Antibody Fv designs against a Nitrospirota CheW-like protein

The binder covers a largely hydrophobic surface on a CheW-like domain-containing protein from Nitrospirota. The patch spans several strands, a proline-containing loop and part of a helix, with charged residues at its edges. All structures and binding outcomes here come from computation, and none has been measured.

Target sequence: MDEDTRFLILSLDGDSYALPISRLQEITVPRDIHKDDGLSTLFEGAVEYRGRPIPVLNPKKVLNLAGKPGGVLLVVKGAKGPLGVLADEVREIIESNQKPAPVPAGVMDRGIRVFRGLIRHKGELILLLNEDGLVQ

Starting Fv: VH: QVQLQESGPGLVKPSETLSLTCAVSGYSITRGGIWGWIRQPPGKGLEWIGSIILTQFTYYNPSLKSRVTISVDTSKNQFSLKLSSVTAADTAVYYCAGISLKKIDNLNWGQGTLVTVSS VL: QSVLTQPPSVSAAPGQKVTISCSGSSSNIENGFVSWYQQLPGTAPKLLIYDDNKRASGIPDRFSGSKSGTSATLGITGLQTGDEADYYCGTGDFVLNTVFGGGTKLEIK

Here is the predicted structure of the unmutated complex.
Amino acid sequence: MDEDTRFLILSLDGDSYALPISRLQEITVPRDIHKDDGLSTLFEGAVEYRGRPIPVLNPKKVLNLAGKPGGVLLVVKGAKGPLGVLADEVREIIESNQKPAPVPAGVMDRGIRVFRGLIRHKGELILLLNEDGLVQ
Amino acid sequence: QVQLQESGPGLVKPSETLSLTCAVSGYSITRGGIWGWIRQPPGKGLEWIGSIILTQFTYYNPSLKSRVTISVDTSKNQFSLKLSSVTAADTAVYYCAGISLKKIDNLNWGQGTLVTVSS
Amino acid sequence: QSVLTQPPSVSAAPGQKVTISCSGSSSNIENGFVSWYQQLPGTAPKLLIYDDNKRASGIPDRFSGSKSGTSATLGITGLQTGDEADYYCGTGDFVLNTVFGGGTKLEIK
Repeated sequence: MDEDTRFLILSLDGDSYALPISRLQEITVPRDIHKDDGLSTLFEGAVEYRGRPIPVLNPKKVLNLAGKPGGVLLVVKGAKGPLGVLADEVREIIESNQKPAPVPAGVMDRGIRVFRGLIRHKGELILLLNEDGLVQ
Repeated sequence: QVQLQESGPGLVKPSETLSLTCAVSGYSITRGGIWGWIRQPPGKGLEWIGSIILTQFTYYNPSLKSRVTISVDTSKNQFSLKLSSVTAADTAVYYCAGISLKKIDNLNWGQGTLVTVSS
Repeated sequence: QSVLTQPPSVSAAPGQKVTISCSGSSSNIENGFVSWYQQLPGTAPKLLIYDDNKRASGIPDRFSGSKSGTSATLGITGLQTGDEADYYCGTGDFVLNTVFGGGTKLEIK
């Protein structure tokens, strides 16, 4: 069983976040996002991906960040199929021989759902997003 | 430079609530950072009380969690500690501390403030 | 009572070197990250070492950290009288640590 050793570093409102490369299907530009009344306000709408509509999540709404929706679309494997995630920038791909550190014990239930770990990189501490928890 | 300064009453009666505020200057607490409270009883070691990440994700020392609340006032760039139902065992120097997620080599501490629990 | 065990005191002469140990477990030291703090009398603690062996901003290279298994070590060379202080190891999930050792008093004789 392969462990995640590579991570995509992205930005939201100037701060770095991470996603496992193993969950990433495509990096593209969000085009023609159309409204979908069946989606919560955390979503900007839906976009066509390989002939099917997929929901487009704005993680800034989950994290209470104030900036505009990001101009990069990350298509990730979600628990219920492909999910679009908006980011401001993709900064780099990193490889780590160490597991991400766990989220601290006692973090509120919401924190456990939103983050799956912590990555140390170039003097920064980067929060590893839990793509399945962002939609809850 | 990031600077932290504690404020609050130095004397608290038993069974009441200890309340302290940490003013942060030189860095916005709405940015990526971790902010927390540590205490040190006289002549003893350091004890972590709790921390807050990204102004909304709190976590606390399990031994204190039933009595502790940490909150943020973003408009004043401050974070606060409340510790309820205090006893003489809560007499300590209380420090606030914080770190930017972008510069983890630079942990910043307040000067500390002694809080005495006494009737 | 401390999860992290440090000797209560160590001593050395000026100009010499000293090491301070911190013993823990696989769940804290081995699989986590260790920090070291200096606390001069009457002052707040100061971060010396983070992430096991990296010096904090402004810390001279005569301070060093290392880790082997479930044990961590702070090394101080070229001891100065101003190094007389209490030293704490810490662990946790962030550089702002959640668990501290009991502290070690360094005496310069």

Numbering runs sequentially along each chain, not by an antibody scheme. Binder residues are labelled heavy or light, and all others belong to the target. Each candidate is made from the current lead, initially the starting Fv, and compared with it.

1. Light D51Q replaces a CDR-L2 aspartate that lies against R120 and forms a salt bridge with it. Adding this swap should make predicted binding much weaker. The model cannot place the variant reliably, and the swap is dropped. Glutamine is polar but neutral, so the likely cost is the lost charge pairing.

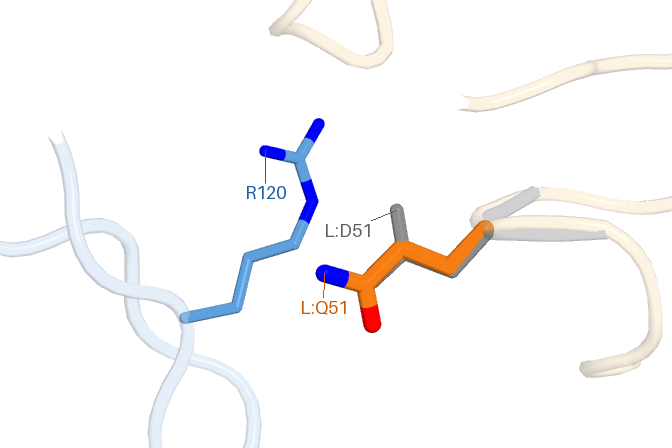
Light D51Q laid onto the earlier design's pose beside R120, with the old side chain gray, the new one orange and target residues blue. The close-ups each come from a single predicted structure, whose polar contacts are dashed; some don't hold up in repeat predictions, and the text doesn't count them.

2. Heavy L101I + light D93L changes two CDR3 residues. Heavy L101 rests on L125 and shares a backbone hydrogen bond with it, while light D93 touches P104. The pair appears highly detrimental to predicted binding and is discarded. No dependable pose emerges. Branching near the backbone could disturb the L125 pairing, or the lost acid near R120 could matter, but the effects cannot be separated.

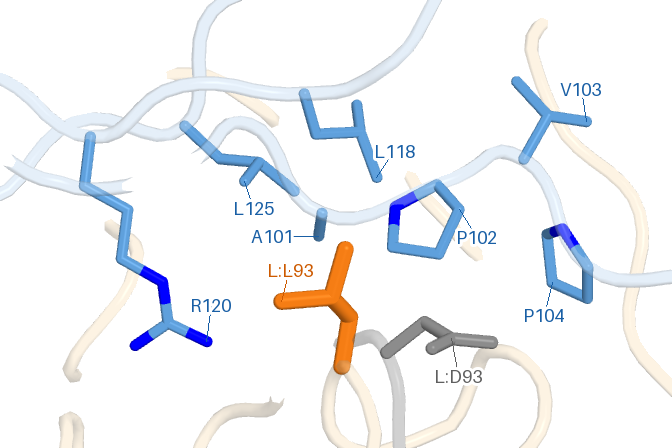
Light D93L with P104, L118, R120 and L125.

3. Heavy I104V shortens a CDR-H3 residue that lies along G123, E124 and L125, hydrogen bonding backbone to backbone with G123. The variant is predicted to be far less able to bind, so isoleucine stays. Its placement is uncertain. Valine has just one carbon fewer, which suggests that a snug fit helps hold the loop against this strand.

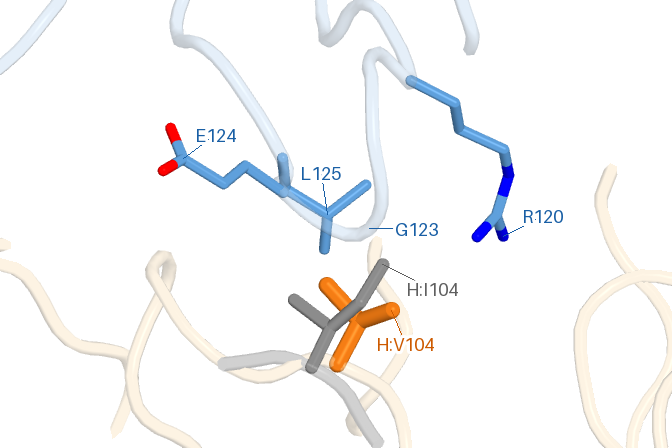
Heavy I104V with G123, E124 and L125.

4. Heavy Y59L removes a CDR-H2 ring that sits on P104 and V107. In the model, this mutant looks like a wash, and it is not kept. Leucine retains only P104. Light D93 and light F94 leave that proline, and light F94 also leaves L118, but light D93 picks up L118 and a salt bridge to R120, while heavy I53 reaches L127. These gains and losses plausibly cancel.

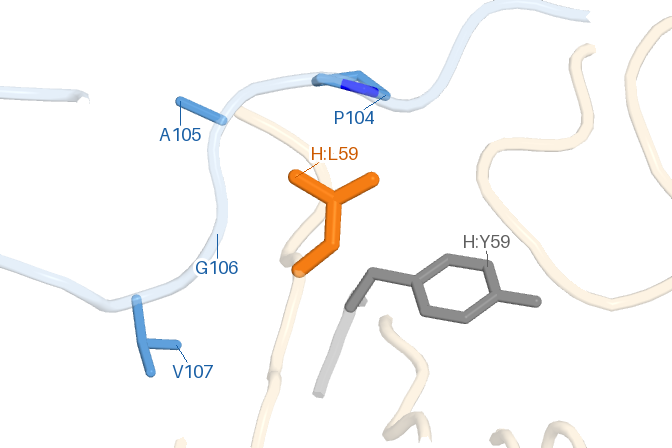
Heavy Y59L with the loop from P104 to V107.

5. Heavy F57Y + light D51R alters a ring nestled against L63, G111 and F115, along with the acid paired with R120. With both swaps, predicted binding weakens sharply, and neither is retained. The model finds no convincing pose. An arginine facing R120 probably repels it, and since light position 51 has already proved sensitive, little can be concluded about the tyrosine.

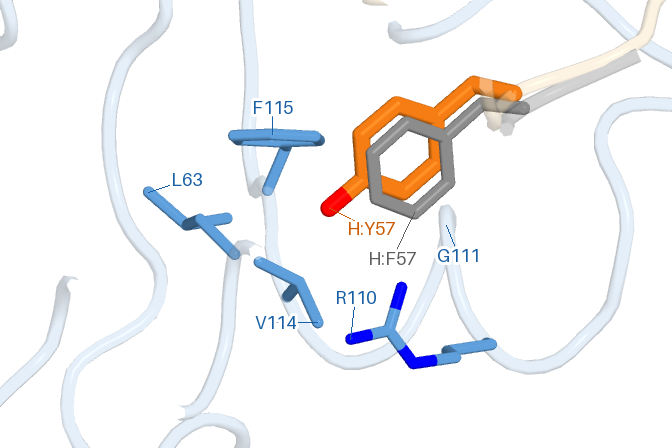
Heavy F57Y laid onto the earlier design's pose, near L63, G111 and F115.

6. Heavy T58F enlarges a CDR-H2 residue whose backbone hydrogen bonds to that of M108. When it is applied, binding is expected to stay about the same, and the lead stands. The phenylalanine only grazes G106, and both the M108 bond and the salt bridge from heavy R31 to D15 disappear. Apparently neither link is essential here.

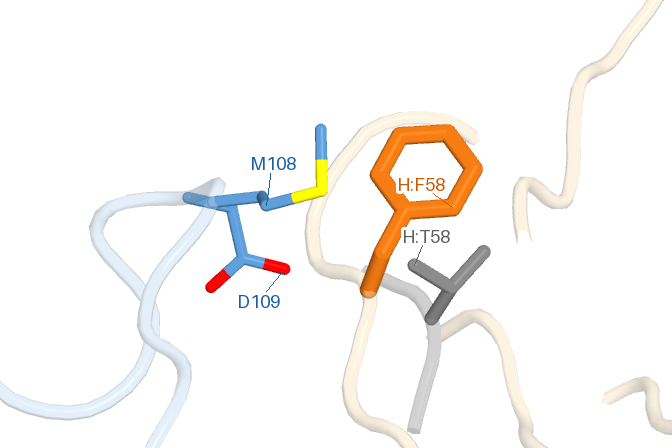
Heavy T58F with M108 and D109.

7. Heavy Y59F + light F33Y removes a hydroxyl from the ring on P104 and V107 and adds one to the CDR-L1 ring on R120. Adding the pair should make predicted binding tighter, and this candidate becomes the current lead. Light Y33 keeps R120 and gains a hydrogen bond to Q98, while heavy F59 shifts to V103. Heavy F57 reaches M108, though heavy L54 slips off L127 and light D93 off P104. The new hydrogen bond is a plausible source of the gain, but neither swap is tested alone.

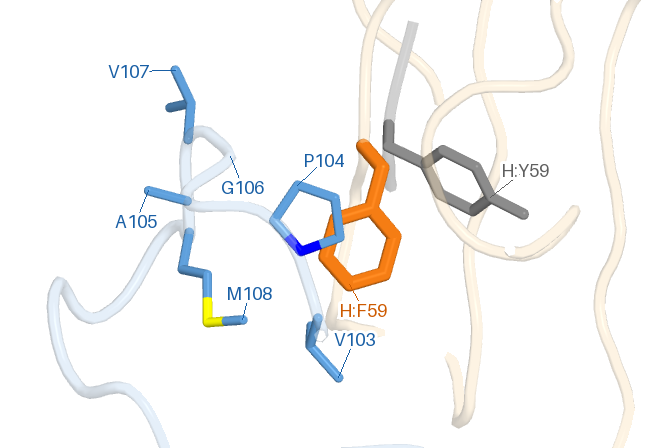
Heavy Y59F with V103, P104 and V107.

8. Heavy L54G strips the side chain from a CDR-H2 residue that now only brushes Y17, L63, F115 and L127. It appears severely detrimental to computed binding and is set aside. No reliable pose results. Even a loosely fitted leucine may usefully fill this hydrophobic space, and glycine may also make the loop too flexible.

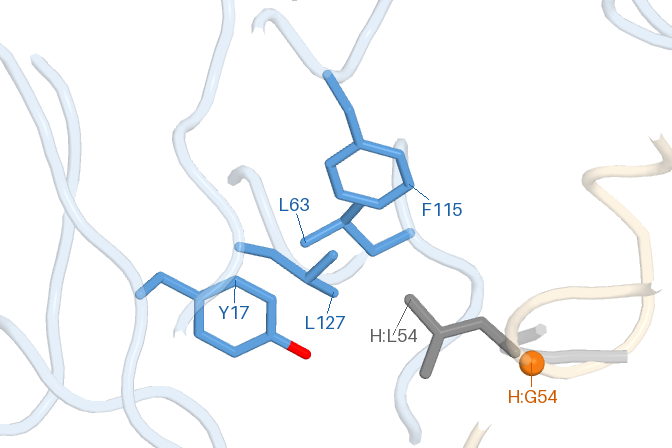
Heavy L54G with Y17, L63, F115 and L127.

9. Heavy R31Y + light D51A replaces the salt bridge partners of D15 and R120, respectively. The variant is thought to be far less able to bind, and the lead is unchanged. The model cannot settle on a placement. Losing light D51 is the likelier cause, since candidate 6 tolerates losing the D15 bridge, although the tyrosine could contribute.

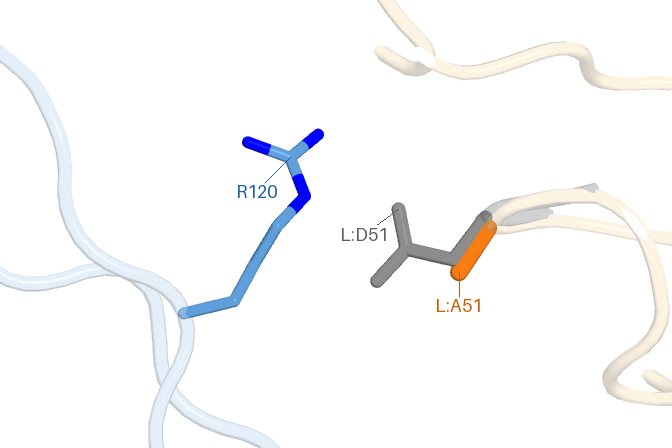
Light D51A laid onto the earlier design's pose, beside R120.

10. Heavy Q56S + light Y33D changes a CDR-H2 glutamine that hydrogen bonds to the V62 backbone and the tyrosine that engages Q98 and R120. This mutant looks like a big step backward in the prediction and is dropped. Serine makes only glancing contact with N64. Aspartate forms a salt bridge with R120 but loses Q98, and heavy R31 loses its bridge to D15. The added charge pair seemingly cannot offset the missing ring and hydrogen bonds.

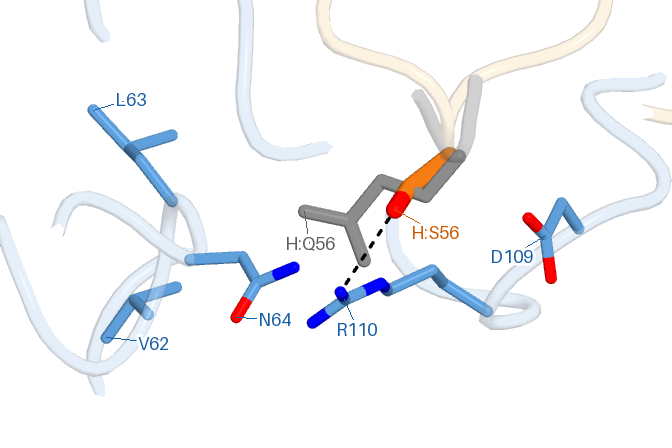
Heavy Q56S with V62, L63 and N64.

11. Heavy T55I + light Y33F swaps a CDR-H2 threonine that skims N64 and removes the hydroxyl bonded to Q98. With these swaps, modelled binding weakens greatly, so neither is kept. Isoleucine finds no stable contact, and phenylalanine lies against Q98 and R120 without the hydrogen bond. Heavy L54 settles onto F115 and L127, but the heavy R31 bridge goes. This fits a useful role for the hydroxyl, though the isoleucine may share the blame.

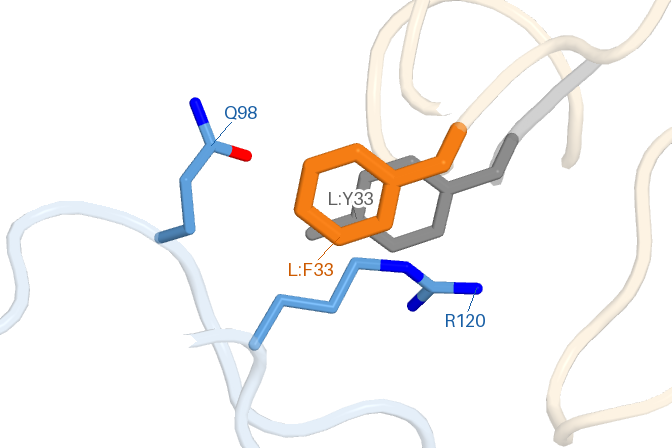
Light Y33F with Q98 and R120.

12. Heavy Q56L replaces the glutamine bonded to the V62 backbone. When it is applied, predicted binding should persist essentially unchanged, and the lead keeps glutamine. Leucine rests against N64 instead. Packing may compensate for the hydrogen bond, something the small serine in candidate 10 could hardly do.

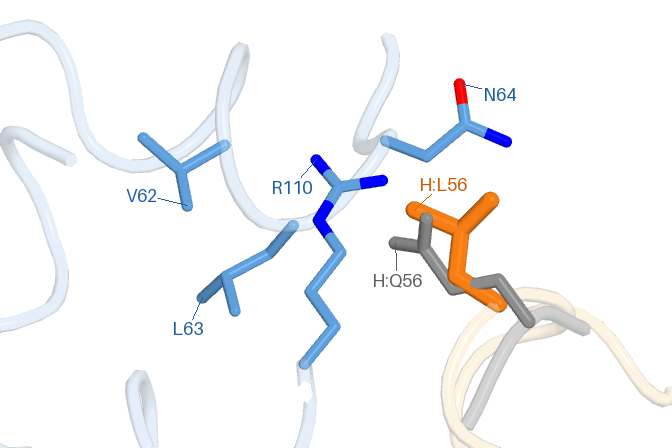
Heavy Q56L with V62, L63 and N64.

13. Light D51F puts a ring in place of the acid paired with R120. Adding it is expected to make binding much weaker, and it is discarded. There is no trustworthy pose. Aromatic rings can stack on arginine, but here that seems no substitute for a negative charge, which all four replacements at this position lack.

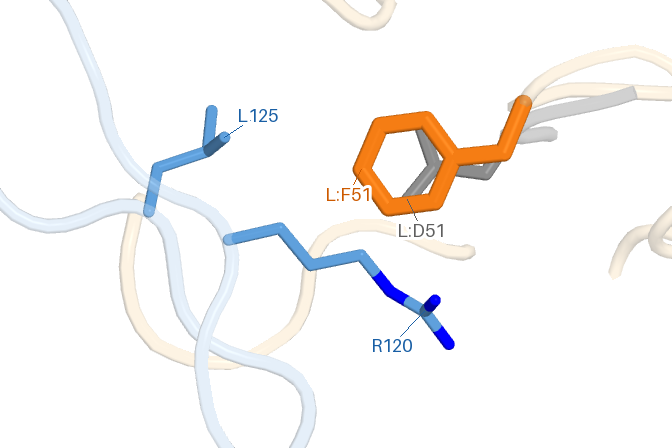
Light D51F with R120 and L125.

14. Heavy F59H + heavy I104R changes the ring on V103 and the isoleucine lying along G123 to L125. The combination appears very detrimental to predicted binding and is not kept. The binder's position is left unresolved. Both swaps put polar groups at nonpolar contacts. Arginine is the stronger suspect, because its position is sensitive even to valine and it would bring positive charge near R120.

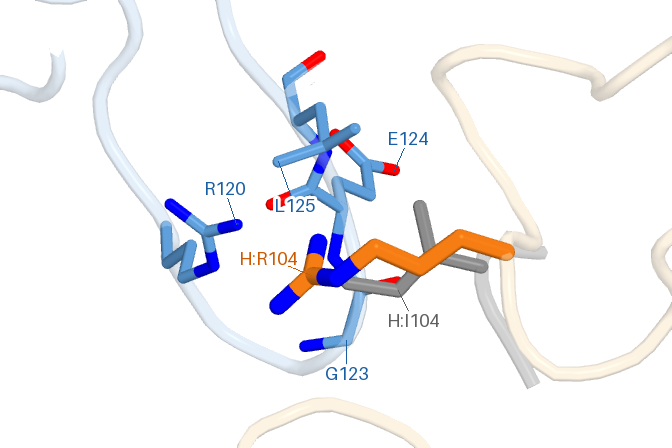
Heavy I104R with R120, G123, E124 and L125.

15. Heavy K102M + heavy K103Y replaces two CDR-H3 lysines. The first forms a salt bridge with D15, hydrogen bonds to the G14 backbone and touches E124, while the second hardly reaches G123. The variant is predicted to be far less able to bind, so both lysines stay. No clear pose is found. Removing positive charge beside two target acids may be responsible, though a bulky tyrosine could also distort the loop.

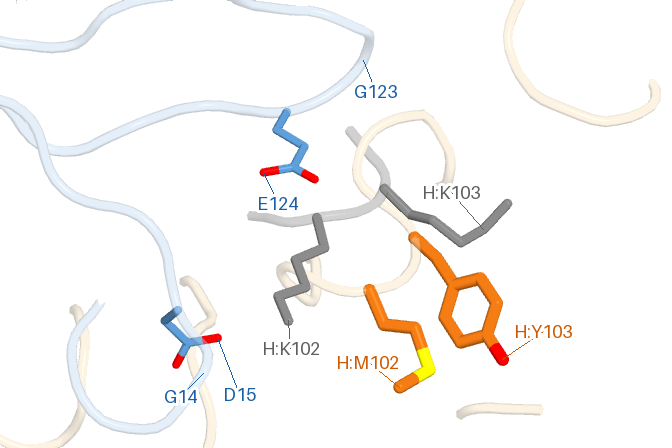
Heavy K102M + heavy K103Y laid onto the earlier design's pose, near G14, D15, G123 and E124.

16. Heavy G32P replaces a CDR-H1 glycine whose backbone hydrogen bonds to D15. In the model, this mutant looks like an improvement, and it becomes the current lead. Proline sits against D15, and heavy L54 closes onto F115 and L127. Heavy K102 loses its G14 bond and D15 bridge, and heavy F57 leaves M108. A stiffer loop and better hydrophobic packing may outweigh those losses.

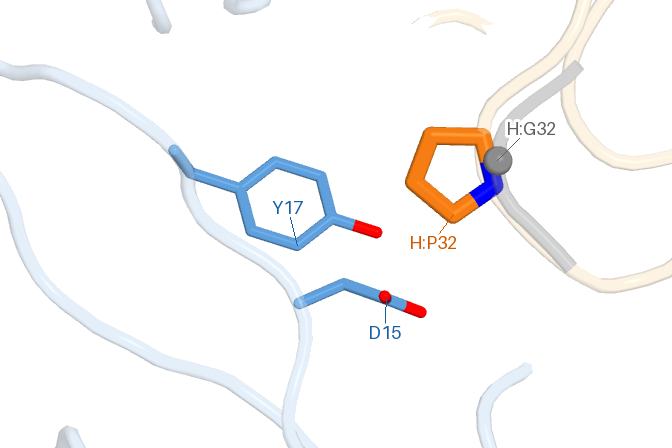
Heavy G32P with D15 and Y17.

17. Heavy F59Y + heavy L101M restores tyrosine at a position now touching V103, P104 and V107, and replaces the leucine on L125 and L127. With the pair, predicted binding improves, and both swaps are kept. Tyrosine spans V103 to G106, while methionine preserves both leucine contacts and the L125 backbone bond. Heavy T58 gains a backbone hydrogen bond to V107, heavy F57 regains M108, and heavy L54 trades F115 for L63. Closer engagement of the target loop may explain the gain, but neither swap can be credited alone.

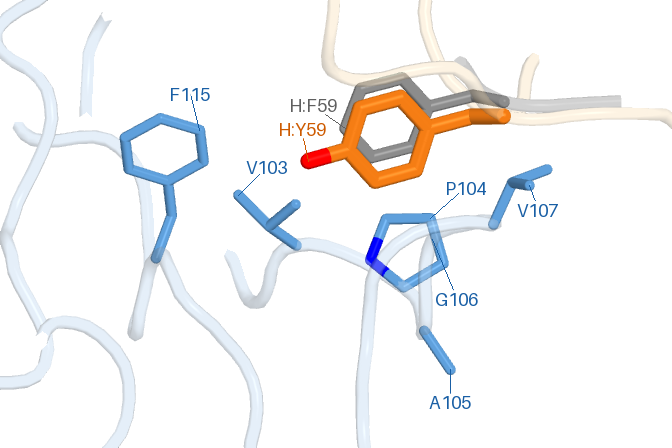
Heavy F59Y with the loop from V103 to V107, and F115.

Candidate 17 is the best design overall, with a confidently modelled interface and much better predicted binding than the start. Its net changes are heavy G32P + heavy L101M + light F33Y.

Final Fv: VH: QVQLQESGPGLVKPSETLSLTCAVSGYSITRPGIWGWIRQPPGKGLEWIGSIILTQFTYYNPSLKSRVTISVDTSKNQFSLKLSSVTAADTAVYYCAGISMKKIDNLNWGQGTLVTVSS VL: QSVLTQPPSVSAAPGQKVTISCSGSSSNIENGYVSWYQQLPGTAPKLLIYDDNKRASGIPDRFSGSKSGTSATLGITGLQTGDEADYYCGTGDFVLNTVFGGGTKLEIK

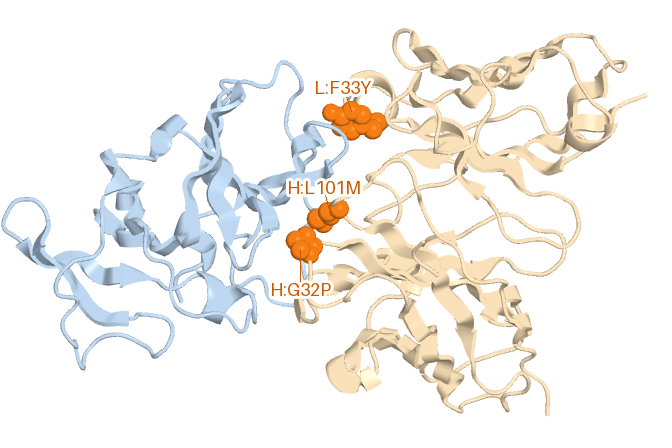
The final complex, with the target pale blue, the binder pale orange and side chains that differ from the start as orange spheres.

The predictions favor aspartate at light 51 facing R120, supported by a tyrosine at light 33 that also hydrogen bonds to Q98. Along the G123 to L125 stretch, they favor CDR-H3 backbone pairing, with isoleucine at heavy 104 and methionine or leucine at heavy 101. Lysine at heavy 102 finds an acidic partner, finally E124, despite lying near R91. The hydrophobic patch around L63, F115 and L127 suits leucine at heavy 54 and phenylalanine at heavy 57, and D15 suits a neighbouring proline at heavy 32. Heavy 56, 58 and 59 tolerate some substitution, with tyrosine at heavy 59 covering the P104 loop in the best design. The predictions argue against removing the acid at light 51, shortening heavy 104 or emptying heavy 54, and, less directly, against losing the light 33 hydroxyl or both CDR-H3 lysines.